Scientist: The target is a tail assembly chaperone, and the binder is a nanobody.

Target sequence: MEIELNINGEIKKFTRTKPLSLADTLLALELQLKQQKRAEKESETAKDLKDNLSDICEFLSKFFDNQFSLKEAYEGLDPKSIATVNRFVEQALGGEDENL

Starting nanobody: QVQLQESGGGLVQAGGSLRLSCTTSGFNIRRYPLSWFRQAPGEEREFVGEIYALVDHTRYADSVKGRFTISRDNAKNTFYLQMNSLKTEDTAVYYCARAIPGLRGRPVPENYGPWGQGTQVTVSS

A model of the two together, with the target as the first chain:
């Protein structure tokens, strides 16, 4: 799994090499819980939007084993990469391969 | 392949009750926020309620608070919408949906998918 960040004007690529674990599942669940609690508010403020993006970037930093900081993710992530981030969260939650 | 299917819709008198089921496959039902939406003719899909990932905490649209209850049976890969004290305004096609992972959790249709096919609920006076 790979992600690109613009760091100091240069596009850098980061690769996750370790296997998925329950630690990753917990990171994704924590992100979702924060998002759900924030969504209980009747109206969304500018601070709420910023806090949600910060939580996503914290997930990314930890998911990629701290190869980049929260700040580097926040400043360097292309907004069009959100679909890729959604796929990482889904992989951490166990993906589509669960047959129940 | 992630799939959701609603069932349990029908015709009911105002003041009555109805229970909808959403049977799921292809994902771990405990690990995702799961929601009910509804759509009246000529309107957009409206949020009804949601159950949180992992925990049994729920939230509801103001129009249904105190009348509707969402629950989950993880062993059956099914979650439910119990609708009590039904009003004619509750007449709609009801949809179940899984939250899109990692999206902002605002209760708008764009943050959810895949969807079920829908089940009609009609409340007569």
């Amino acid at each position: 799994m790979e992600i690109e960040l613009n760091i100091n004007g240069e596009i850098k690529k980061f690769t996750r090499t370790k296997p998925l674990s329950l630690a990753d599942t917990l990171l994704a669940l924590e992100l979702q819980l924060k998002q759900q609690k924030r969504a209980e508010k009747e109206s969304e403020t500018a601070k709420d939007l910023k806090d949600n993006l910060s939580d996503i970037c914290e997930f990314l930093s930890k998911f990629f084993d701290n190869q980049f900081s929260l700040k580097e993710a926040y400043e360097g992530l292309d907004p069009k990469s959100i679909a890729t981030v959604n796929r990482f969260v889904e992989q951490a939650l166990g993906g589509e391969d669960e047959n129940l | 392949q992630v799939q959701l299917q609603e069932s349990g819709g029908g015709l009911v008198q105002a003041g009555g009750s109805l229970r909808l089921s959403c049977t799921t496959s292809g994902f771990n039902i405990r690990r995702y926020p799961l929601s009910w939406f509804r759509q009246a003719p000529g309107e957009e899909r409206e949020f009804v309620g949601e159950i949180y990932a992992l925990v049994d905490h729920t939230r509801y649209a103001d129009s249904v608070k105190g009348r509707f209850t969402i629950s989950r049976d993880n062993a059956k890969n099914t979650f439910y919408l119990q609708m009590n004290s039904l009003k004619t305004e509750d007449t709609a096609v009801y949809y179940c949906a899984r939250a899109i992972p990692g999206l902002r959790g605002r209760p708008v249709p764009e943050n959810y998918g895949p969807w079920g096919q829908g089940t009609q609920v009609t409340v007569s006076s």

Where does the nanobody sit?

Colleague: Against a helical surface and neighbouring acidic loops. The structures and the direction of every change in binding are computed, with no measurement to confirm them. Numbering is sequential along each chain, not by an antibody scheme. Each candidate is compared with the reference, the best design so far.

Scientist: What does R59Y in CDR2 do?

Colleague: It is predicted to boost binding, and this candidate becomes the reference. Arginine touches the target's Ala39 and hydrogen-bonds to its backbone, whereas tyrosine rests against Glu40. Binder Glu50 also gains a hydrogen bond to target Gln36, so the benefit may involve CDR2 more widely.

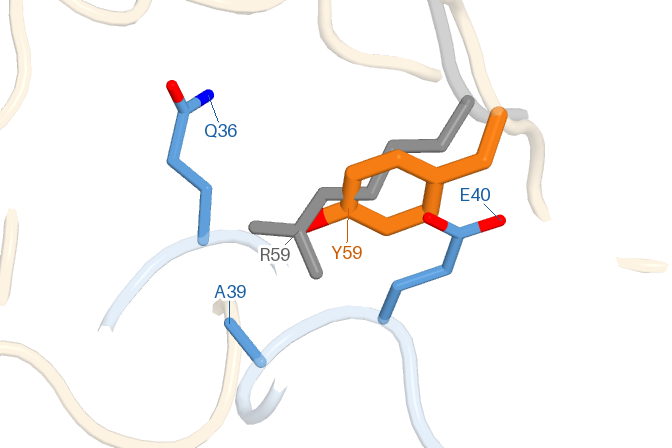
R59Y with the old side chain gray, the new one orange, and target Gln36, Ala39 and Glu40 blue. Only one of the repeated predictions is pictured each time, with dashes for its possible hydrogen bonds; some don't hold up in repeat predictions, and the text doesn't count them.

Scientist: And A53L, in the same loop?

Colleague: That is predicted to be very damaging. Alanine's backbone hydrogen-bonds to target Gln36, while leucine finds no stable contact. Binder Tyr52 also loses its bonds to the target backbone, suggesting that the extra bulk displaces the loop.

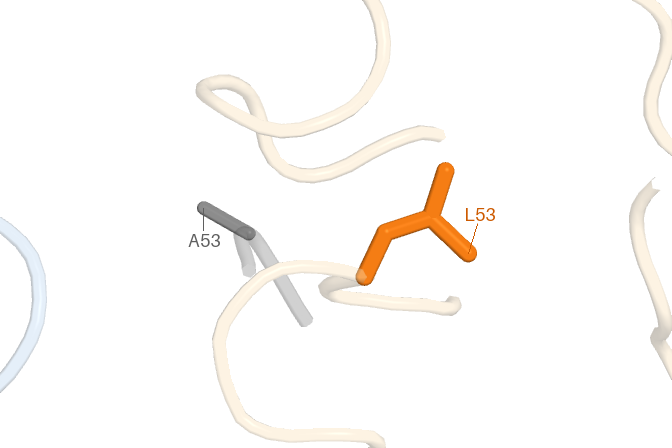
A53L, with the old binder laid onto the new pose and no target residue near enough to draw.

Scientist: What about E50M, also in CDR2?

Colleague: It is predicted to diminish binding sharply. Methionine touches target Ala39 but gives up glutamate's hydrogen bond to Gln36. A greasy contact seems a poor substitute for a polar partner to that amide.

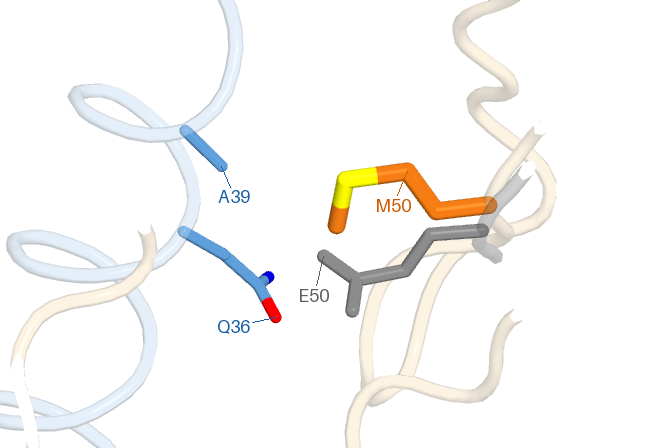
E50M beside target Gln36 and Ala39.

Scientist: How does N28R in CDR1 fare?

Colleague: The mutation is predicted to be advantageous and joins R59Y in the reference. Asparagine only grazes target Glu98 and Leu100. Arginine lies against Leu100 and forms a salt bridge with target Asp97, so a long, positive side chain appears to suit this acidic tail.

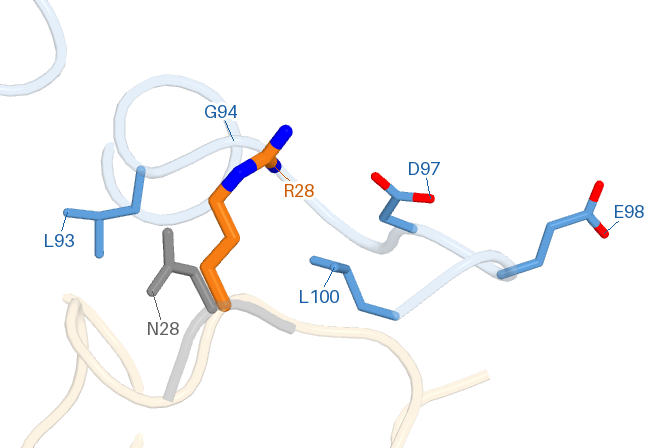
N28R with target Asp97, Glu98 and Leu100.

Scientist: Suppose G26R in CDR1 comes with R104G in CDR3?

Colleague: Together they are predicted to boost binding greatly, and both enter the reference. Binder Arg26 keeps glycine's backbone bonds to the tail, adding contact with target Glu98 and a salt bridge to Glu96. Binder Gly104 only brushes target Gln35, where arginine had rested, while nearby CDR3 residues gain contacts with target Asn86 and Gln32. Better charge pairing and a resettled loop could each contribute.

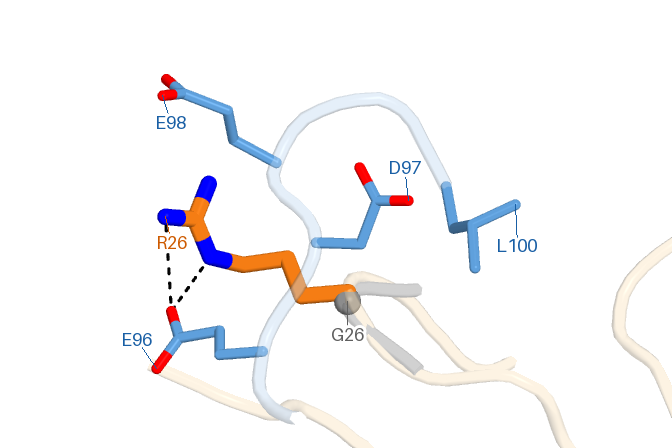
G26R among target Glu96, Asp97, Glu98 and Leu100.

Scientist: What about R26K with T58R in CDR2?

Colleague: The pair is predicted to be damaging. Lysine still touches target Glu96, but loses the salt bridge, the Glu98 contact and the backbone bond to Leu100. Binder Thr58 hardly reaches target Glu40, and its replacement has no steady partner. Lysine's shorter reach may matter, though the mutations' effects cannot be separated.

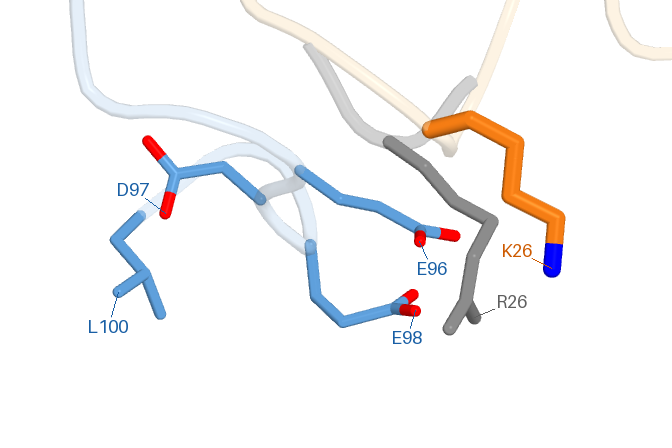
R26K with target Glu96, Asp97, Glu98 and Leu100.

Scientist: And Y59R, restoring the starting residue?

Colleague: Predicted binding is about the same, and the reference keeps tyrosine. Arginine maintains contact with target Glu40 and regains the bond to Ala39's backbone. Tyrosine's earlier advantage may therefore depend on the surrounding design.

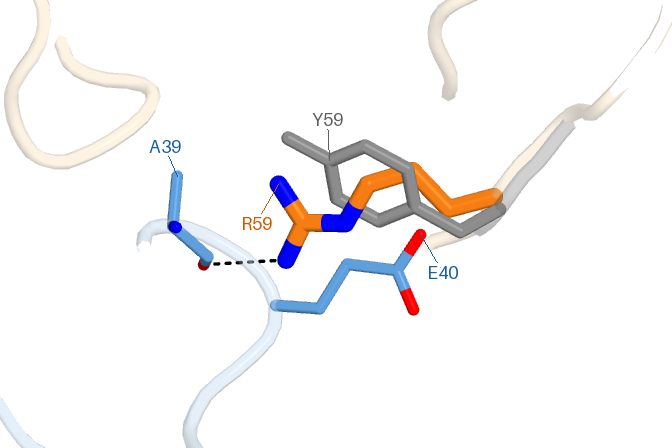
Y59R beside target Ala39 and Glu40.

Scientist: What happens with R31M in CDR1?

Colleague: It is predicted to be tolerated, but isn't carried forward. Methionine loses the contact with target Thr25 and the hydrogen bond to Leu93's backbone. It still lies against target Leu29 and Leu93 and keeps the backbone bond to Gln32, suggesting that arginine's hydrocarbon stretch matters more here than its charge.

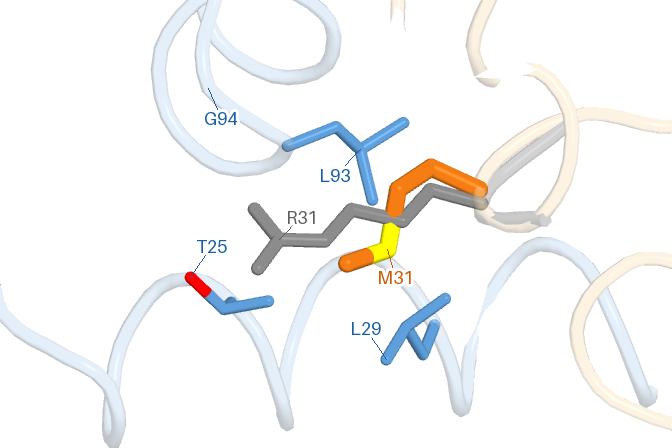
R31M with target Thr25, Leu29, Leu93 and Gly94.

Scientist: How about R98K in CDR3?

Colleague: That is predicted to diminish binding strongly, even though either residue forms a salt bridge with target Glu90. Binder Ile100 and Pro101 lose their contacts with target Asn86. Arginine's longer reach and broad charged group may position the loop in a way lysine cannot.

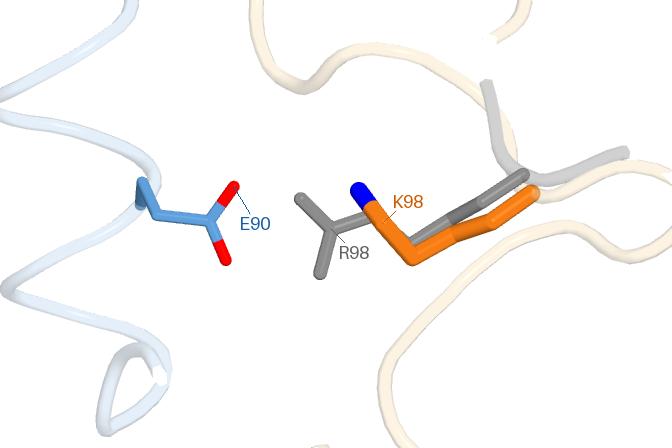
R98K and target Glu90.

Scientist: And R106S, further along CDR3?

Colleague: Little change in binding is predicted, so the reference stands. Arginine leans on target Glu44, and serine hydrogen-bonds to it instead. A positive charge seems dispensable here.

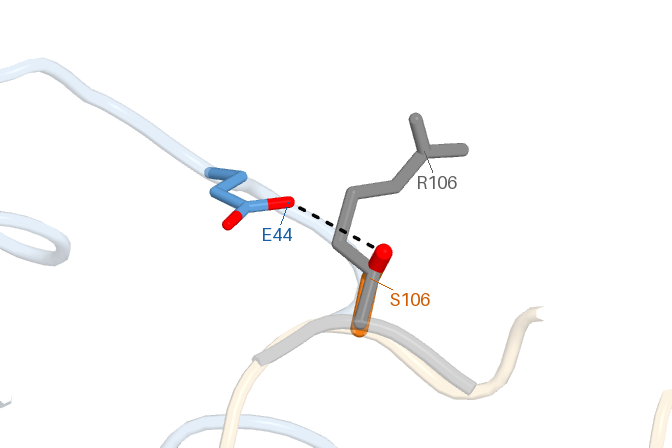
R106S beside target Glu44.

Scientist: What does H57D do in CDR2?

Colleague: It is predicted to be tolerated, without replacing the reference. Histidine touches and hydrogen-bonds to target Glu40, while aspartate makes no lasting contact. Either those interactions contribute little, or a new contact between binder Tyr59 and target Ala39 compensates.

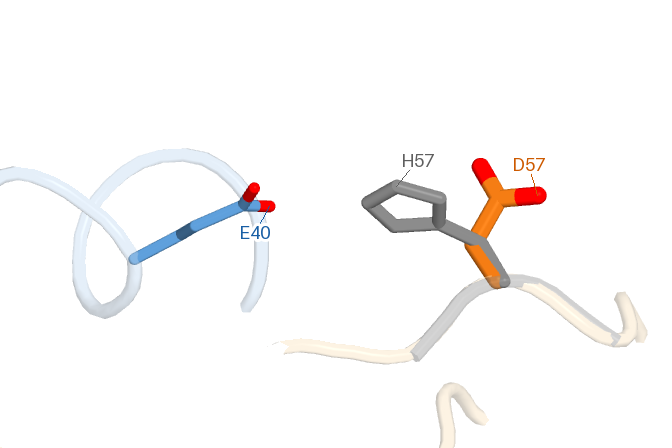
H57D with target Glu40.

Scientist: What about G104H and P107L together in CDR3?

Colleague: This candidate's mutations are predicted to be highly damaging. Histidine, like glycine, only skims target Gln35 and Asn52, while leucine presses against Ala39, which proline scarcely reaches. Backbone bonds from binder Pro101 and Gly102 to target Asn86 and Gln32 disappear. Added bulk or the loss of proline may reshape the loop, but neither mutation can be singled out.

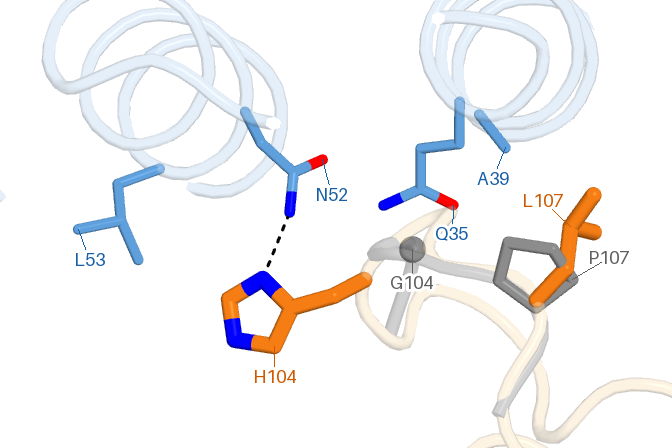
G104H and P107L with target Gln35, Ala39, Asn52 and Leu53.

Scientist: And R106K?

Colleague: It is predicted to be neutral and isn't kept. Lysine rests on target Glu44 just as arginine does. Taken with the serine candidate, that suggests a permissive position.

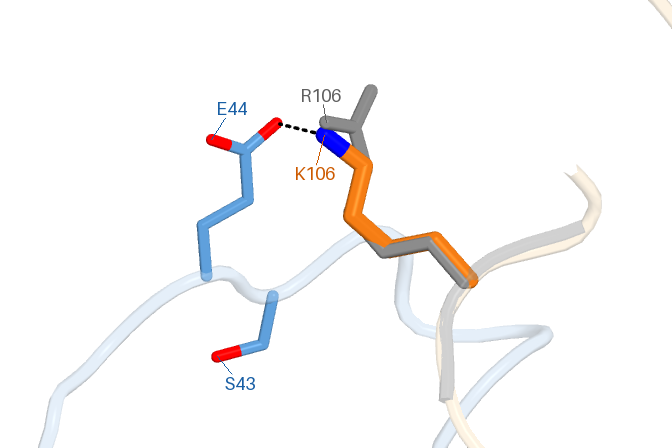
R106K near target Ser43 and Glu44.

Scientist: What if R26G is combined with Y52G in CDR2?

Colleague: That is predicted to diminish binding greatly. Binder Gly26 retains the backbone bonds to the tail but loses the salt bridge to target Glu96. Binder Tyr52 lies along target Gln36 and Lys37, hydrogen-bonding to their backbones and to Glu40, whereas glycine hardly meets Gln36. Either loss could be costly.

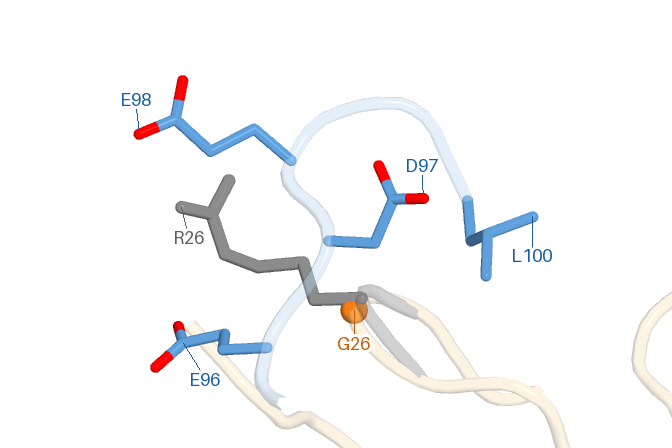
R26G with target Glu96, Asp97, Glu98 and Leu100.

Scientist: How does T58N fare?

Colleague: Predicted binding hardly moves, and threonine stays. Both side chains only graze target Glu40, which fits a position at the rim of the interface.

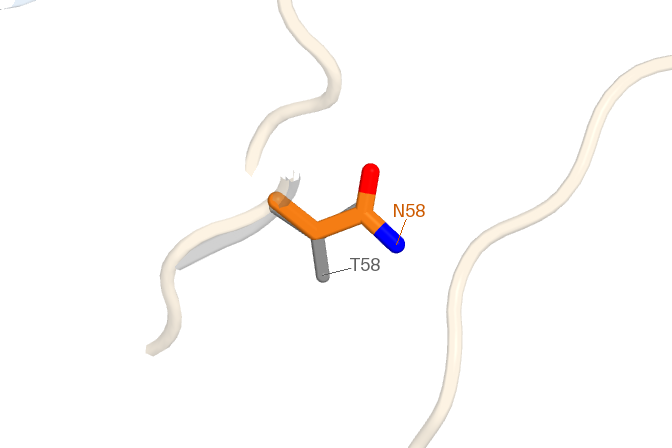
T58N, with no target residue close enough to draw.

Scientist: And L103I in CDR3?

Colleague: The swap is predicted to be tolerated, leaving the reference as it is. Both residues hydrogen-bond to target Asn52 through their backbone, which probably explains why side-chain branching matters little.

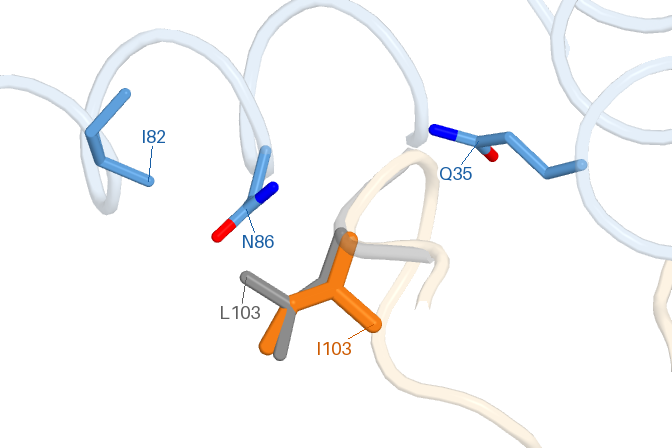
L103I with target Gln35, Ile82 and Asn86.

Scientist: What about P107W?

Colleague: It is predicted to be severely damaging. Proline has only a glancing contact with target Ala39, and tryptophan covers both Ala39 and Glu40. Yet binder Pro101 loses its bond to target Asn86, as in the candidate containing P107L. Proline may serve mainly to shape CDR3.

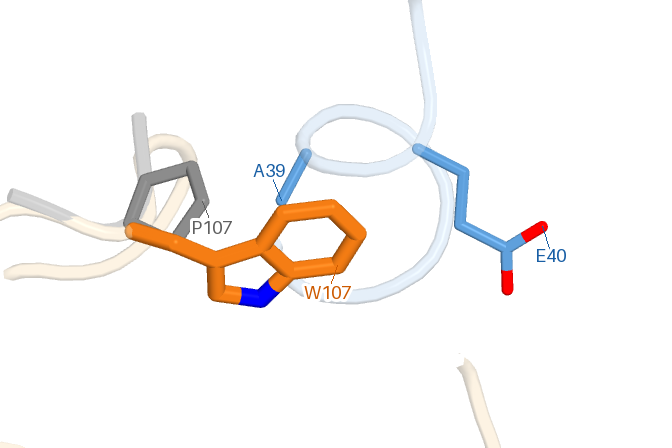
P107W beside target Ala39 and Glu40.

Scientist: What does P101G do in that loop?

Colleague: It is predicted to diminish binding steeply. Proline sits against target Val89 and Glu90, with its backbone bonded to Asn86. The glycine candidate cannot be placed reliably, so its contacts are unknown. Losing the ring's surface and rigidity is a plausible cause.

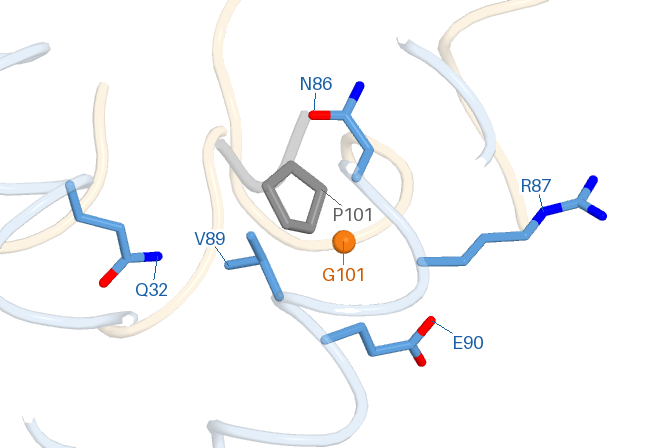
P101G with target Gln32, Asn86, Val89 and Glu90.

Scientist: And Y52M?

Colleague: That mutation is predicted to be very damaging. Methionine touches target Leu33 and Gln36 but lacks tyrosine's hydrogen bonds to Glu40 and the backbones of Gln36 and Lys37. Hydrophobic contact alone appears insufficient here.

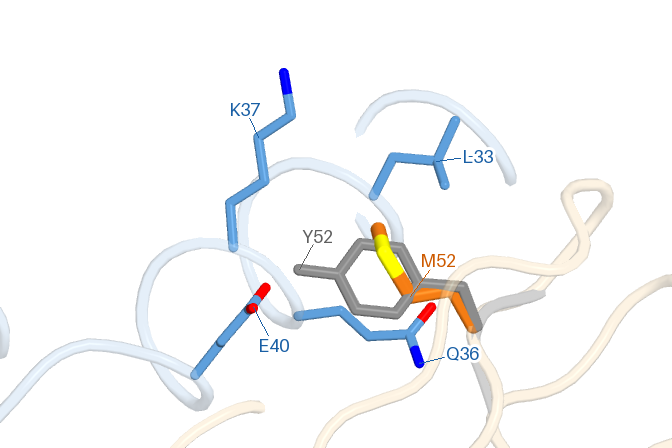
Y52M among target Leu33, Gln36, Lys37 and Glu40.

Scientist: Which candidate is best overall?

Colleague: The one carrying G26R, N28R, R59Y and R104G. It is predicted to bind far better than the start, and its interface is modelled with confidence.

Its sequence: QVQLQESGGGLVQAGGSLRLSCTTSRFRIRRYPLSWFRQAPGEEREFVGEIYALVDHTYYADSVKGRFTISRDNAKNTFYLQMNSLKTEDTAVYYCARAIPGLGGRPVPENYGPWGQGTQVTVSS

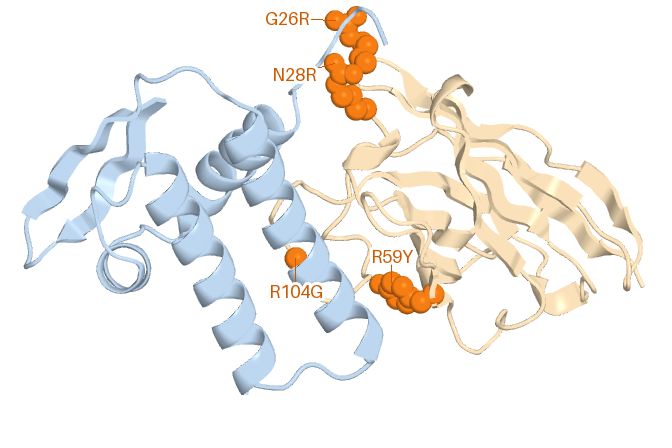
The whole final complex, with the target pale blue, the binder pale orange and the side chains that differ from the start as orange spheres.

Scientist: So what does this target want from a binder?

Colleague: In CDR1, the predictions favor arginine at 28 facing target Asp97, and probably at 26 facing Glu96, although position 26 only ever changes alongside another. In CDR2, they favor a polar network around target Gln36, with glutamate at 50, tyrosine's ring and hydroxyl at 52, and a small alanine at 53. In CDR3, they favor arginine at 98 opposite target Glu90 and prolines at 101 and 107. Glycine at 104 fits too, though its own contribution isn't isolated.

Binder positions 31, 57, 58, 103 and 106 tolerate the single mutations tried, and 59 accepts tyrosine or arginine in the best design. The predictions argue against bulk at 53 or 107, glycine at 101, trading the hydrogen bonds at 50 or 52 for hydrophobic contact, and assuming that lysine can stand in for arginine at 98.